Mutating a minibinder against the LigA subunit domain

The site on this target, an extradiol ring-cleavage dioxygenase LigAB LigA subunit domain-containing protein, posed a mixed chemical problem. A binder had to satisfy the backbone of an exposed strand while covering helices where methionines, leucines and alanines lay among polar groups.

Target sequence: MSKLLELMRNLGSDAALAAEYAQDPEAVIRRAGLTGEERRAMLDRDYGAVQRLSGLADGAFATNHIIKAYE

Starting 87-residue minibinder: GYSKKEPVVFKVFPEKEEELEKEIEEKIEEVRKKYPVKAVMEKLSFLLDEEKPRNIVVTVEAKSPEAEEGYKKLLEALKKLKEKWEN

Predicted structure:
Amino acid sequence: MSKLLELMRNLGSDAALAAEYAQDPEAVIRRAGLTGEERRAMLDRDYGAVQRLSGLADGAFATNHIIKAYE
Amino acid sequence: GYSKKEPVVFKVFPEKEEELEKEIEEKIEEVRKKYPVKAVMEKLSFLLDEEKPRNIVVTVEAKSPEAEEGYKKLLEALKKLKEKWEN
């Protein structure tokens, strides 16, 4: 299993990691052991590339996004 | 300056996601009627599996001393809601 898919799985199963990612995604991404291409795609929020590199079909992949902000 | 920020992570199956979002919004709006606390609700799950829960992250923020009580009340309410939804 690739490190990218491992990271994505862990973000779904590990609440502490998910909380950290929400606060500081760069720190989580930089330590995940990704390939240069994978790291760049995640840091740049190029989710088309992330999906391609992870091998996930459209129905199995999503992006993070703000549902609502209460300013 | 003042700045306090804390995330609360919810796990929810897809068929219950809308229900949880409404309950989270109700708690946020209830506290915000009285206190100037800020919040952001976001989806954080890259793997979509109908058999697995999804992560919703609510980050609560206080930017001033006036928001500190609301910050504490909202975090308490969200953590209790999280326990309810996780058994």

All structures and binding effects described here were computed, and none was measured. Each trial mutated the baseline, the best design up to that point. Mutated residues belong to the binder, and the partners they touched belong to the target.

Trial 1. A39E and E42W altered the binder's second strand, where A39 paired backbones with target Y70 and lay against it, and E42 touched I66. The variant came out behind in the prediction and was dropped. No reliable binding geometry emerged, so crowding by the larger side chains was only a guess.

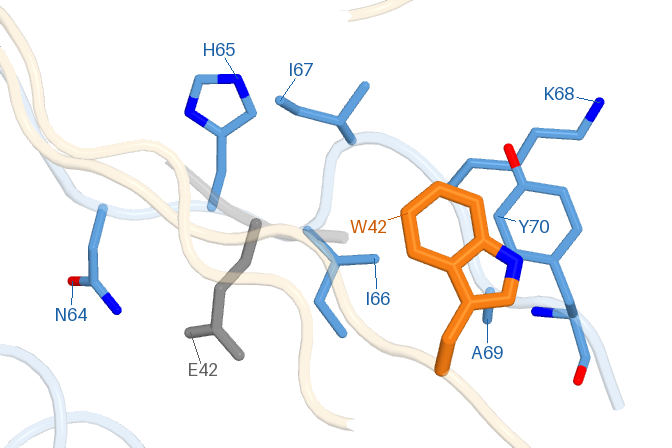
E42W laid onto the earlier design's pose near target N64 to Y70, with the old side chain gray, the new one orange and target residues blue. Throughout, dashed lines are the polar contacts of just the one model drawn; the discussion ignores those that don't recur across predictions.

Trial 2. V9A shortened a first-strand residue touching target A15 and A19, while F46P replaced a loop ring nestled among M8, L11, Y21, M42 and Y47. Predicted affinity fell sharply, and the complex could not be placed with confidence. Proline lacks an amide hydrogen and may have broken F46's backbone bond to target A62, although V9A could also have contributed.

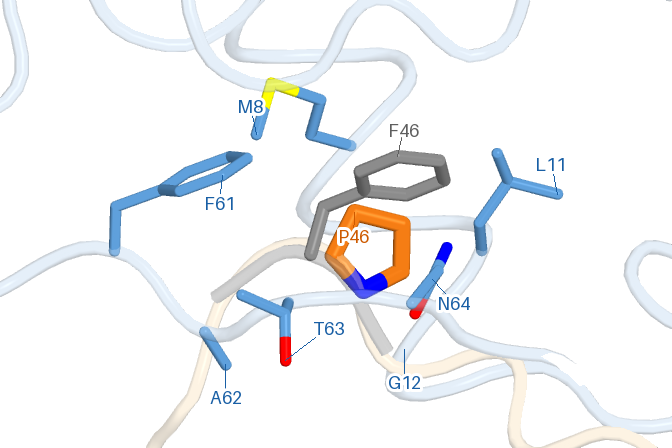
F46P near target M8, L11 and A62.

Trial 3. E42Q neutralized the residue against target I66, and S45D added a charge where the loop grazed A62. The pair was computed to be favorable and became the baseline. Q42 still met I66, while D45 only skimmed G12, A62, T63 and N64, so the contacts did not explain the gain.

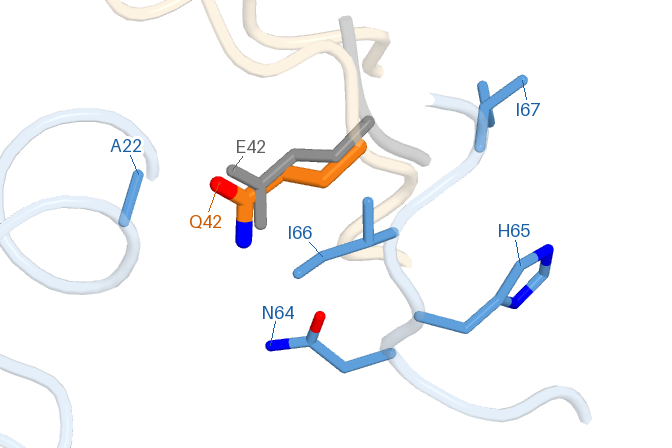
E42Q beside target A22 and I66.

Trial 4. K43D changed a strand residue touching target H65 and I67, and L44P changed the adjoining loop residue, which lay against A18, Y21, A22 and N64. Predicted affinity rose greatly, and both were kept. D43 preserved the pairing with H65 and added a hydrogen bond to it from the backbone. P44 retained A18 and Y21. Proline may have stiffened the loop in a useful shape, but its effect was not isolated.

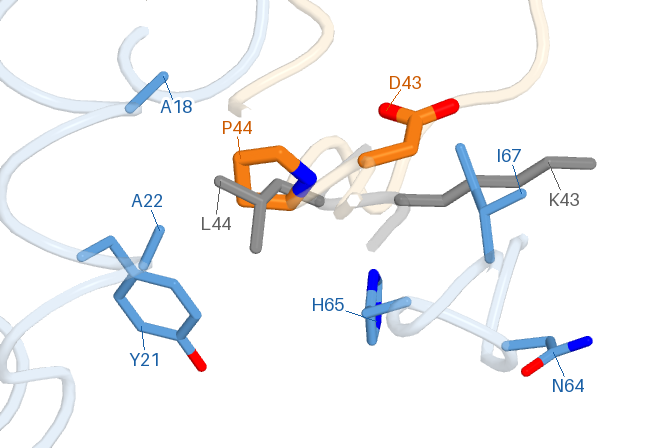
L44P and K43D with target A18, Y21, H65 and I67.

Trial 5. M41F replaced a strand residue paired with target I67 and K68, and F46I replaced the ring in the helical pocket. The variant was much less likely to bind, by the model. F41 kept the strand contacts, but I46 lost L11, Y21, Y47 and H65, suggesting that the shorter, branched side chain filled the pocket poorly.

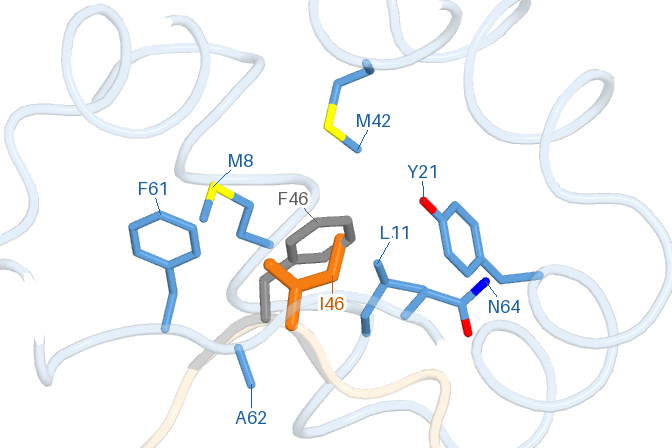
F46I among target M8, L11, Y21, M42 and F61.

Trial 6. K5I, D45I and V57L came together. K5 had brushed target Q23, D45 had rested on G12, and V57 in the third strand had covered A18, A19 and A22. The set was predicted to be very harmful. With no dependable pose, the loss could not be traced to any one mutation.

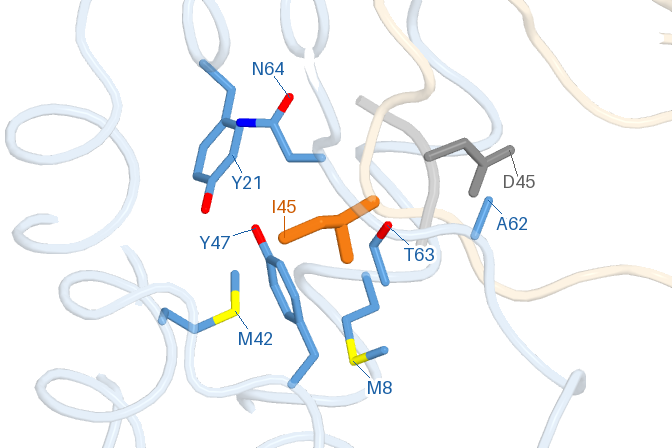
D45I with target M8, Y21, Y47 and N64.

Trial 7. E25K reversed a helix charge that formed a salt bridge with target K68 and a hydrogen bond with Y70, while K38Q neutralized the strand partner of E71. Predicted affinity was essentially unchanged, and the baseline stayed. K25 and Q38 still touched K68 and E71, respectively, without the polar bonds. Those bonds may have been worth little in competition with water.

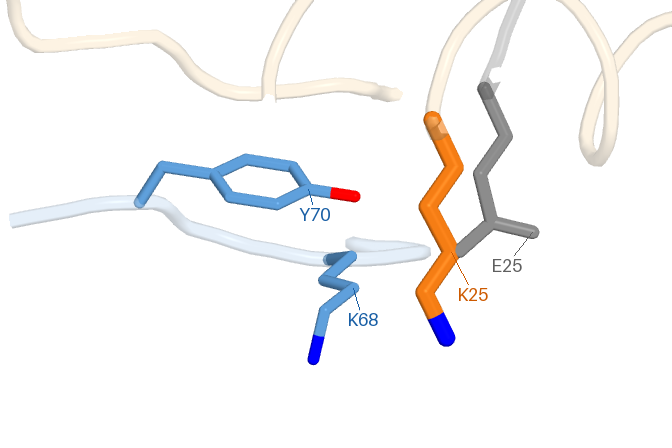
E25K next to target K68 and Y70.

Trial 8. R32Y, D45H and L48W introduced aromatic rings. Helix residue R32 had bonded to the backbone of target Y70 and E71, D45 had touched G12, and loop residue L48 had lain along G59 to A62. The design came out far behind in the prediction. Y32 kept the bond to E71 but not Y70, H45 made only glancing contact, and W48 held just A60. The bulkier loop residues plausibly fitted worse.

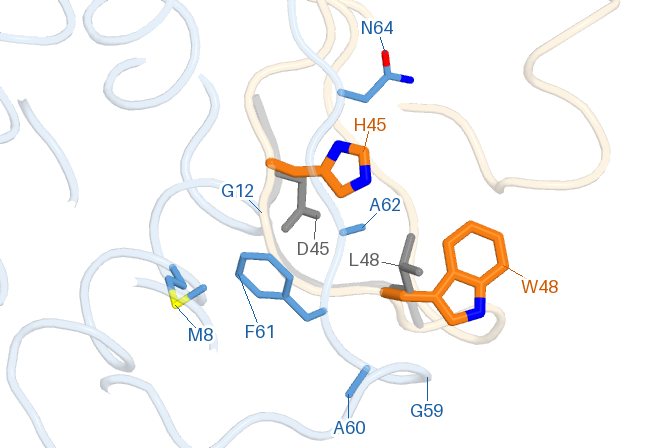
L48W and D45H near target G12, A60, F61 and A62.

Trial 9. K5N, E25F and D43I changed residues that had, respectively, grazed target Q23, bonded to K68 and Y70, and paired with H65. The combination was computed to be unfavorable. N5 gained a hydrogen bond to Q23, I43 kept the strand contacts, and F25 packed without polar bonds. Since trial 7 had tolerated losing those bonds, the cause remained unclear.

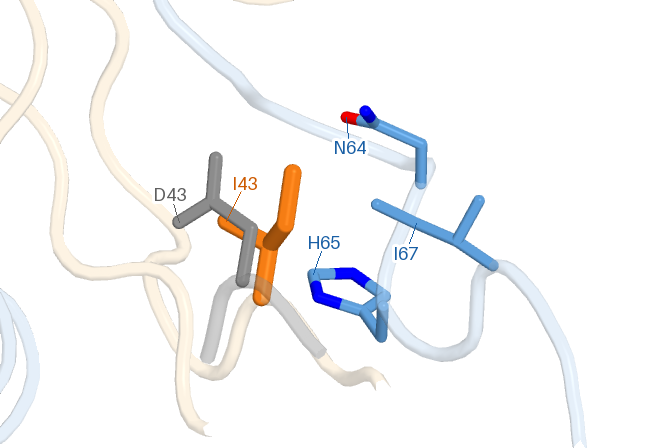
D43I alongside target N64, H65 and I67.

Trial 10. D43K restored lysine opposite target H65, L48E put an acid along G59 to A62, and N55P replaced a third-strand residue touching A15. This variant was more likely to bind, by the model, and became the baseline. K43 and E48 kept their backbone bonds, and P55 settled against G12 and A18. The modelled loop also rearranged: binder D45 occupied the helical pocket, hydrogen-bonding to target Y21 and Y47, while binder F46 lay on L11, G12 and A62. That arrangement may have helped, though no single mutation could be credited.

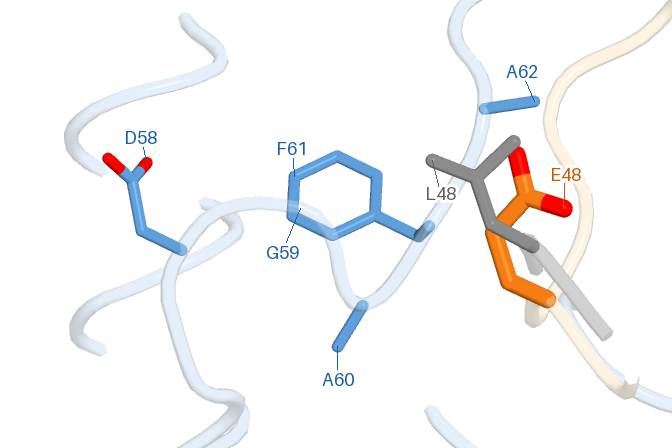
L48E beside target D58 to A62.

Trial 11. E29Q altered a helix residue against target Y70. L47R replaced a loop leucine that touched M8, R9 and L56 and shared a backbone bond with M8. Predicted affinity fell steeply, leaving no trustworthy pose. Arginine probably suited neither the nonpolar patch nor the positive charge of target R9, but E29Q was not tested alone.

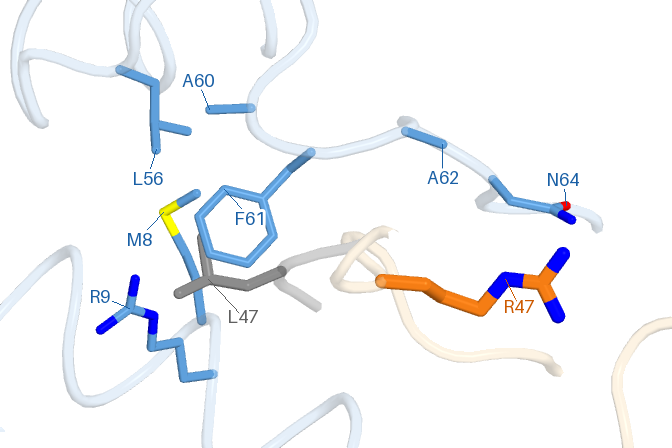
L47R near target M8, R9 and L56.

Trial 12. K5L changed a residue barely reaching target Q23, and A39I enlarged the alanine against Y70. Together they were computed to be strongly unfavorable. L5 bonded to Q23 through its backbone and I39 kept its pairing, but binder R32, K38 and T59 lost interactions with Y70, E71 and Q23, respectively. Bulk at position 39 may have displaced its neighbors, in keeping with trial 1.

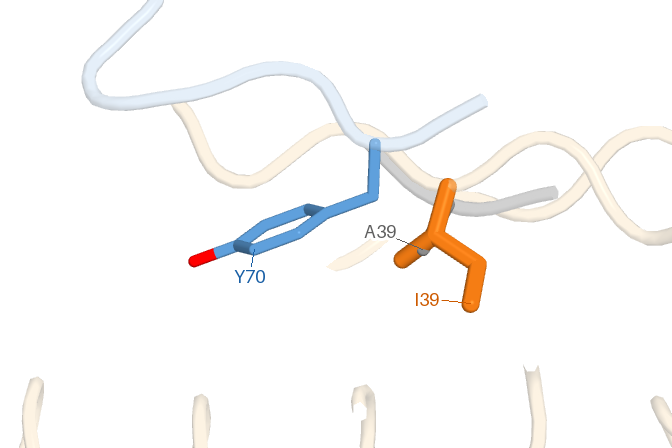
A39I against target Y70.

Trial 13. A39G removed the methyl group facing target Y70, and T59V removed a third-strand hydroxyl at a position hydrogen-bonded to Q23. The pair was predicted to be harmless but offered no clear gain and was not kept. G39 retained the backbone bond, while V59 only skirted A22 and Q23. Neither the methyl nor the hydroxyl appeared essential.

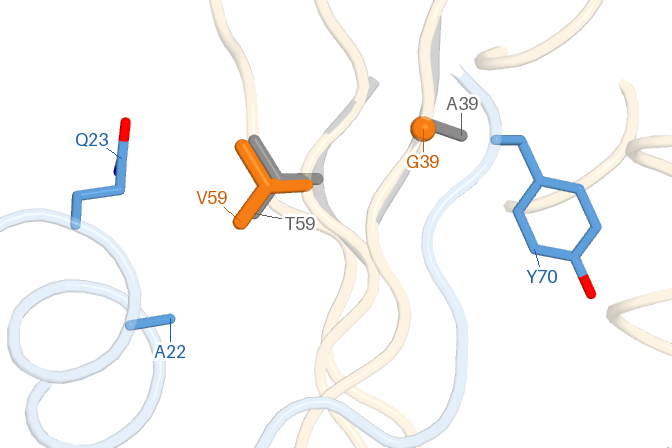
A39G and T59V with target A22, Q23 and Y70.

Trial 14. Q42L replaced the glutamine touching target A22 and I66, and P44I replaced the proline on Y21. In the prediction, this design came out well behind, with no credible placement. A loss of loop rigidity would agree with trial 4, although Q42L may have shared the blame.

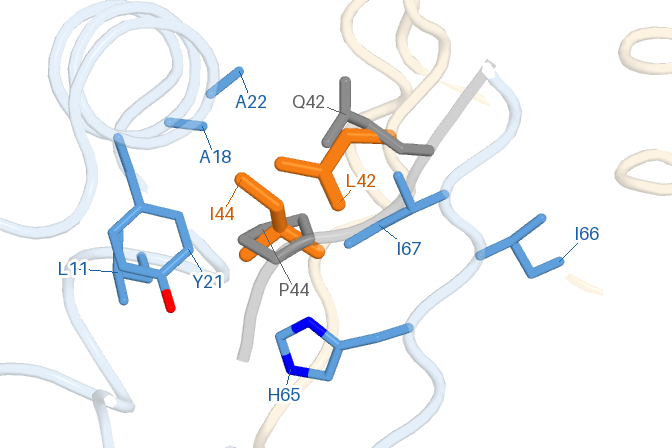
P44I and Q42L near target Y21, A22 and I66.

Trial 15. M41R, D45A and T59M changed the methionine on target I67, the aspartate bonded to Y21, Y47 and the N64 backbone, and the threonine bonded to Q23. Binding became far less likely, by the model, and the pose was unresolved. Alanine could not have sustained the pocket's hydrogen bonds, and a charge against I67 may have added to the cost.

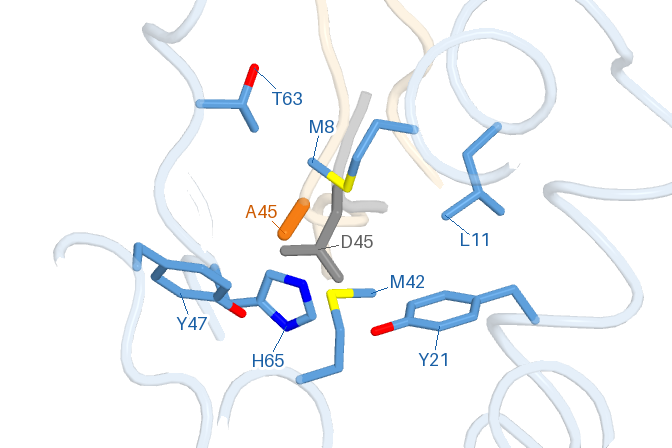
D45A among target M8, Y21, M42 and Y47.

Trial 16. E29A and R32M altered helix residues that lay against target Y70, with R32 also bonding to the backbone of Y70 and E71. They were predicted to be highly harmful. No firm geometry was available, but the helix may have lost its hold on the target's C-terminus.

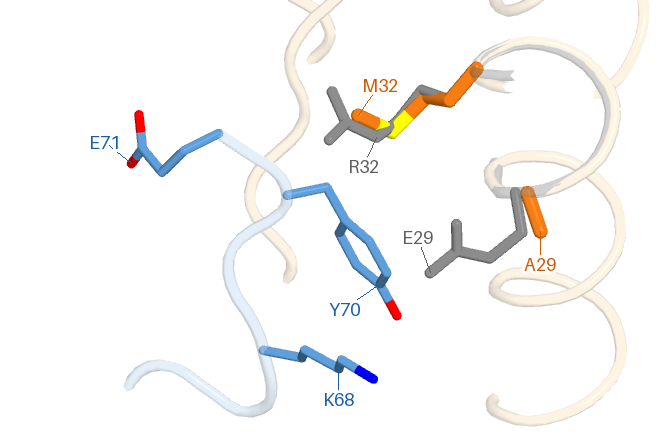
R32M and E29A laid onto the earlier design's pose beside target K68, Y70 and E71.

Trial 17. F46Q, P53Y and T59L replaced the ring on target L11, G12 and A62, a loop proline grazing G12, and the hydrogen-bond partner of Q23. Predicted affinity fell a long way, and the binder's position became uncertain. Loss of aromatic packing was a plausible cause, since every variant lacking F46 fared badly, though each carried other mutations.

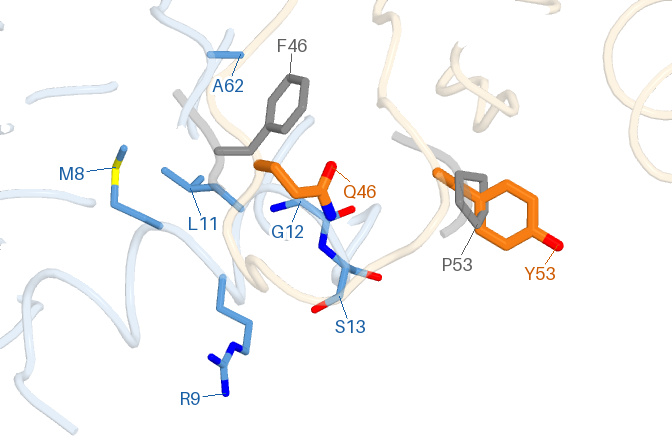
F46Q and P53Y laid onto the earlier design's pose near target L11, G12 and A62.

The best design was that of trial 10, which came out far ahead of the start in the prediction and had a confidently modelled interface. It carried E42Q, L44P, S45D, L48E and N55P, with position 43 returned to lysine.

Final sequence: GYSKKEPVVFKVFPEKEEELEKEIEEKIEEVRKKYPVKAVMQKPDFLEDEEKPRPIVVTVEAKSPEAEEGYKKLLEALKKLKEKWEN

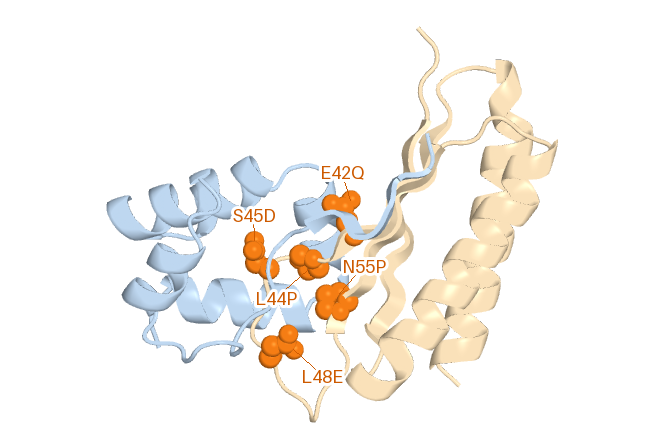
The final complex, with the target pale blue, the binder pale orange and side chains that differ from the start as orange spheres.

The predictions favored a binder that paired its backbone at positions 39, 41 and 43 with the target strand from H65 to Y70, then ran a loop across the helices. In that loop they favored proline at 44, an aspartate at 45 able to reach target Y21 and Y47, phenylalanine at 46 and leucine at 47. Elsewhere, the favored design had a small residue at 39, methionine at 41, glutamine at 42 and proline at 55, with binder E29 and R32 against target Y70.

The salt bridges from binder positions 25 and 38 and the hydrogen bond from 59 appeared dispensable. The predictions argued against bulk at 39, tryptophan at 48, a positive charge at 47, and giving up P44, D45 or F46. Because every trial combined mutations, each of these preferences remained an inference.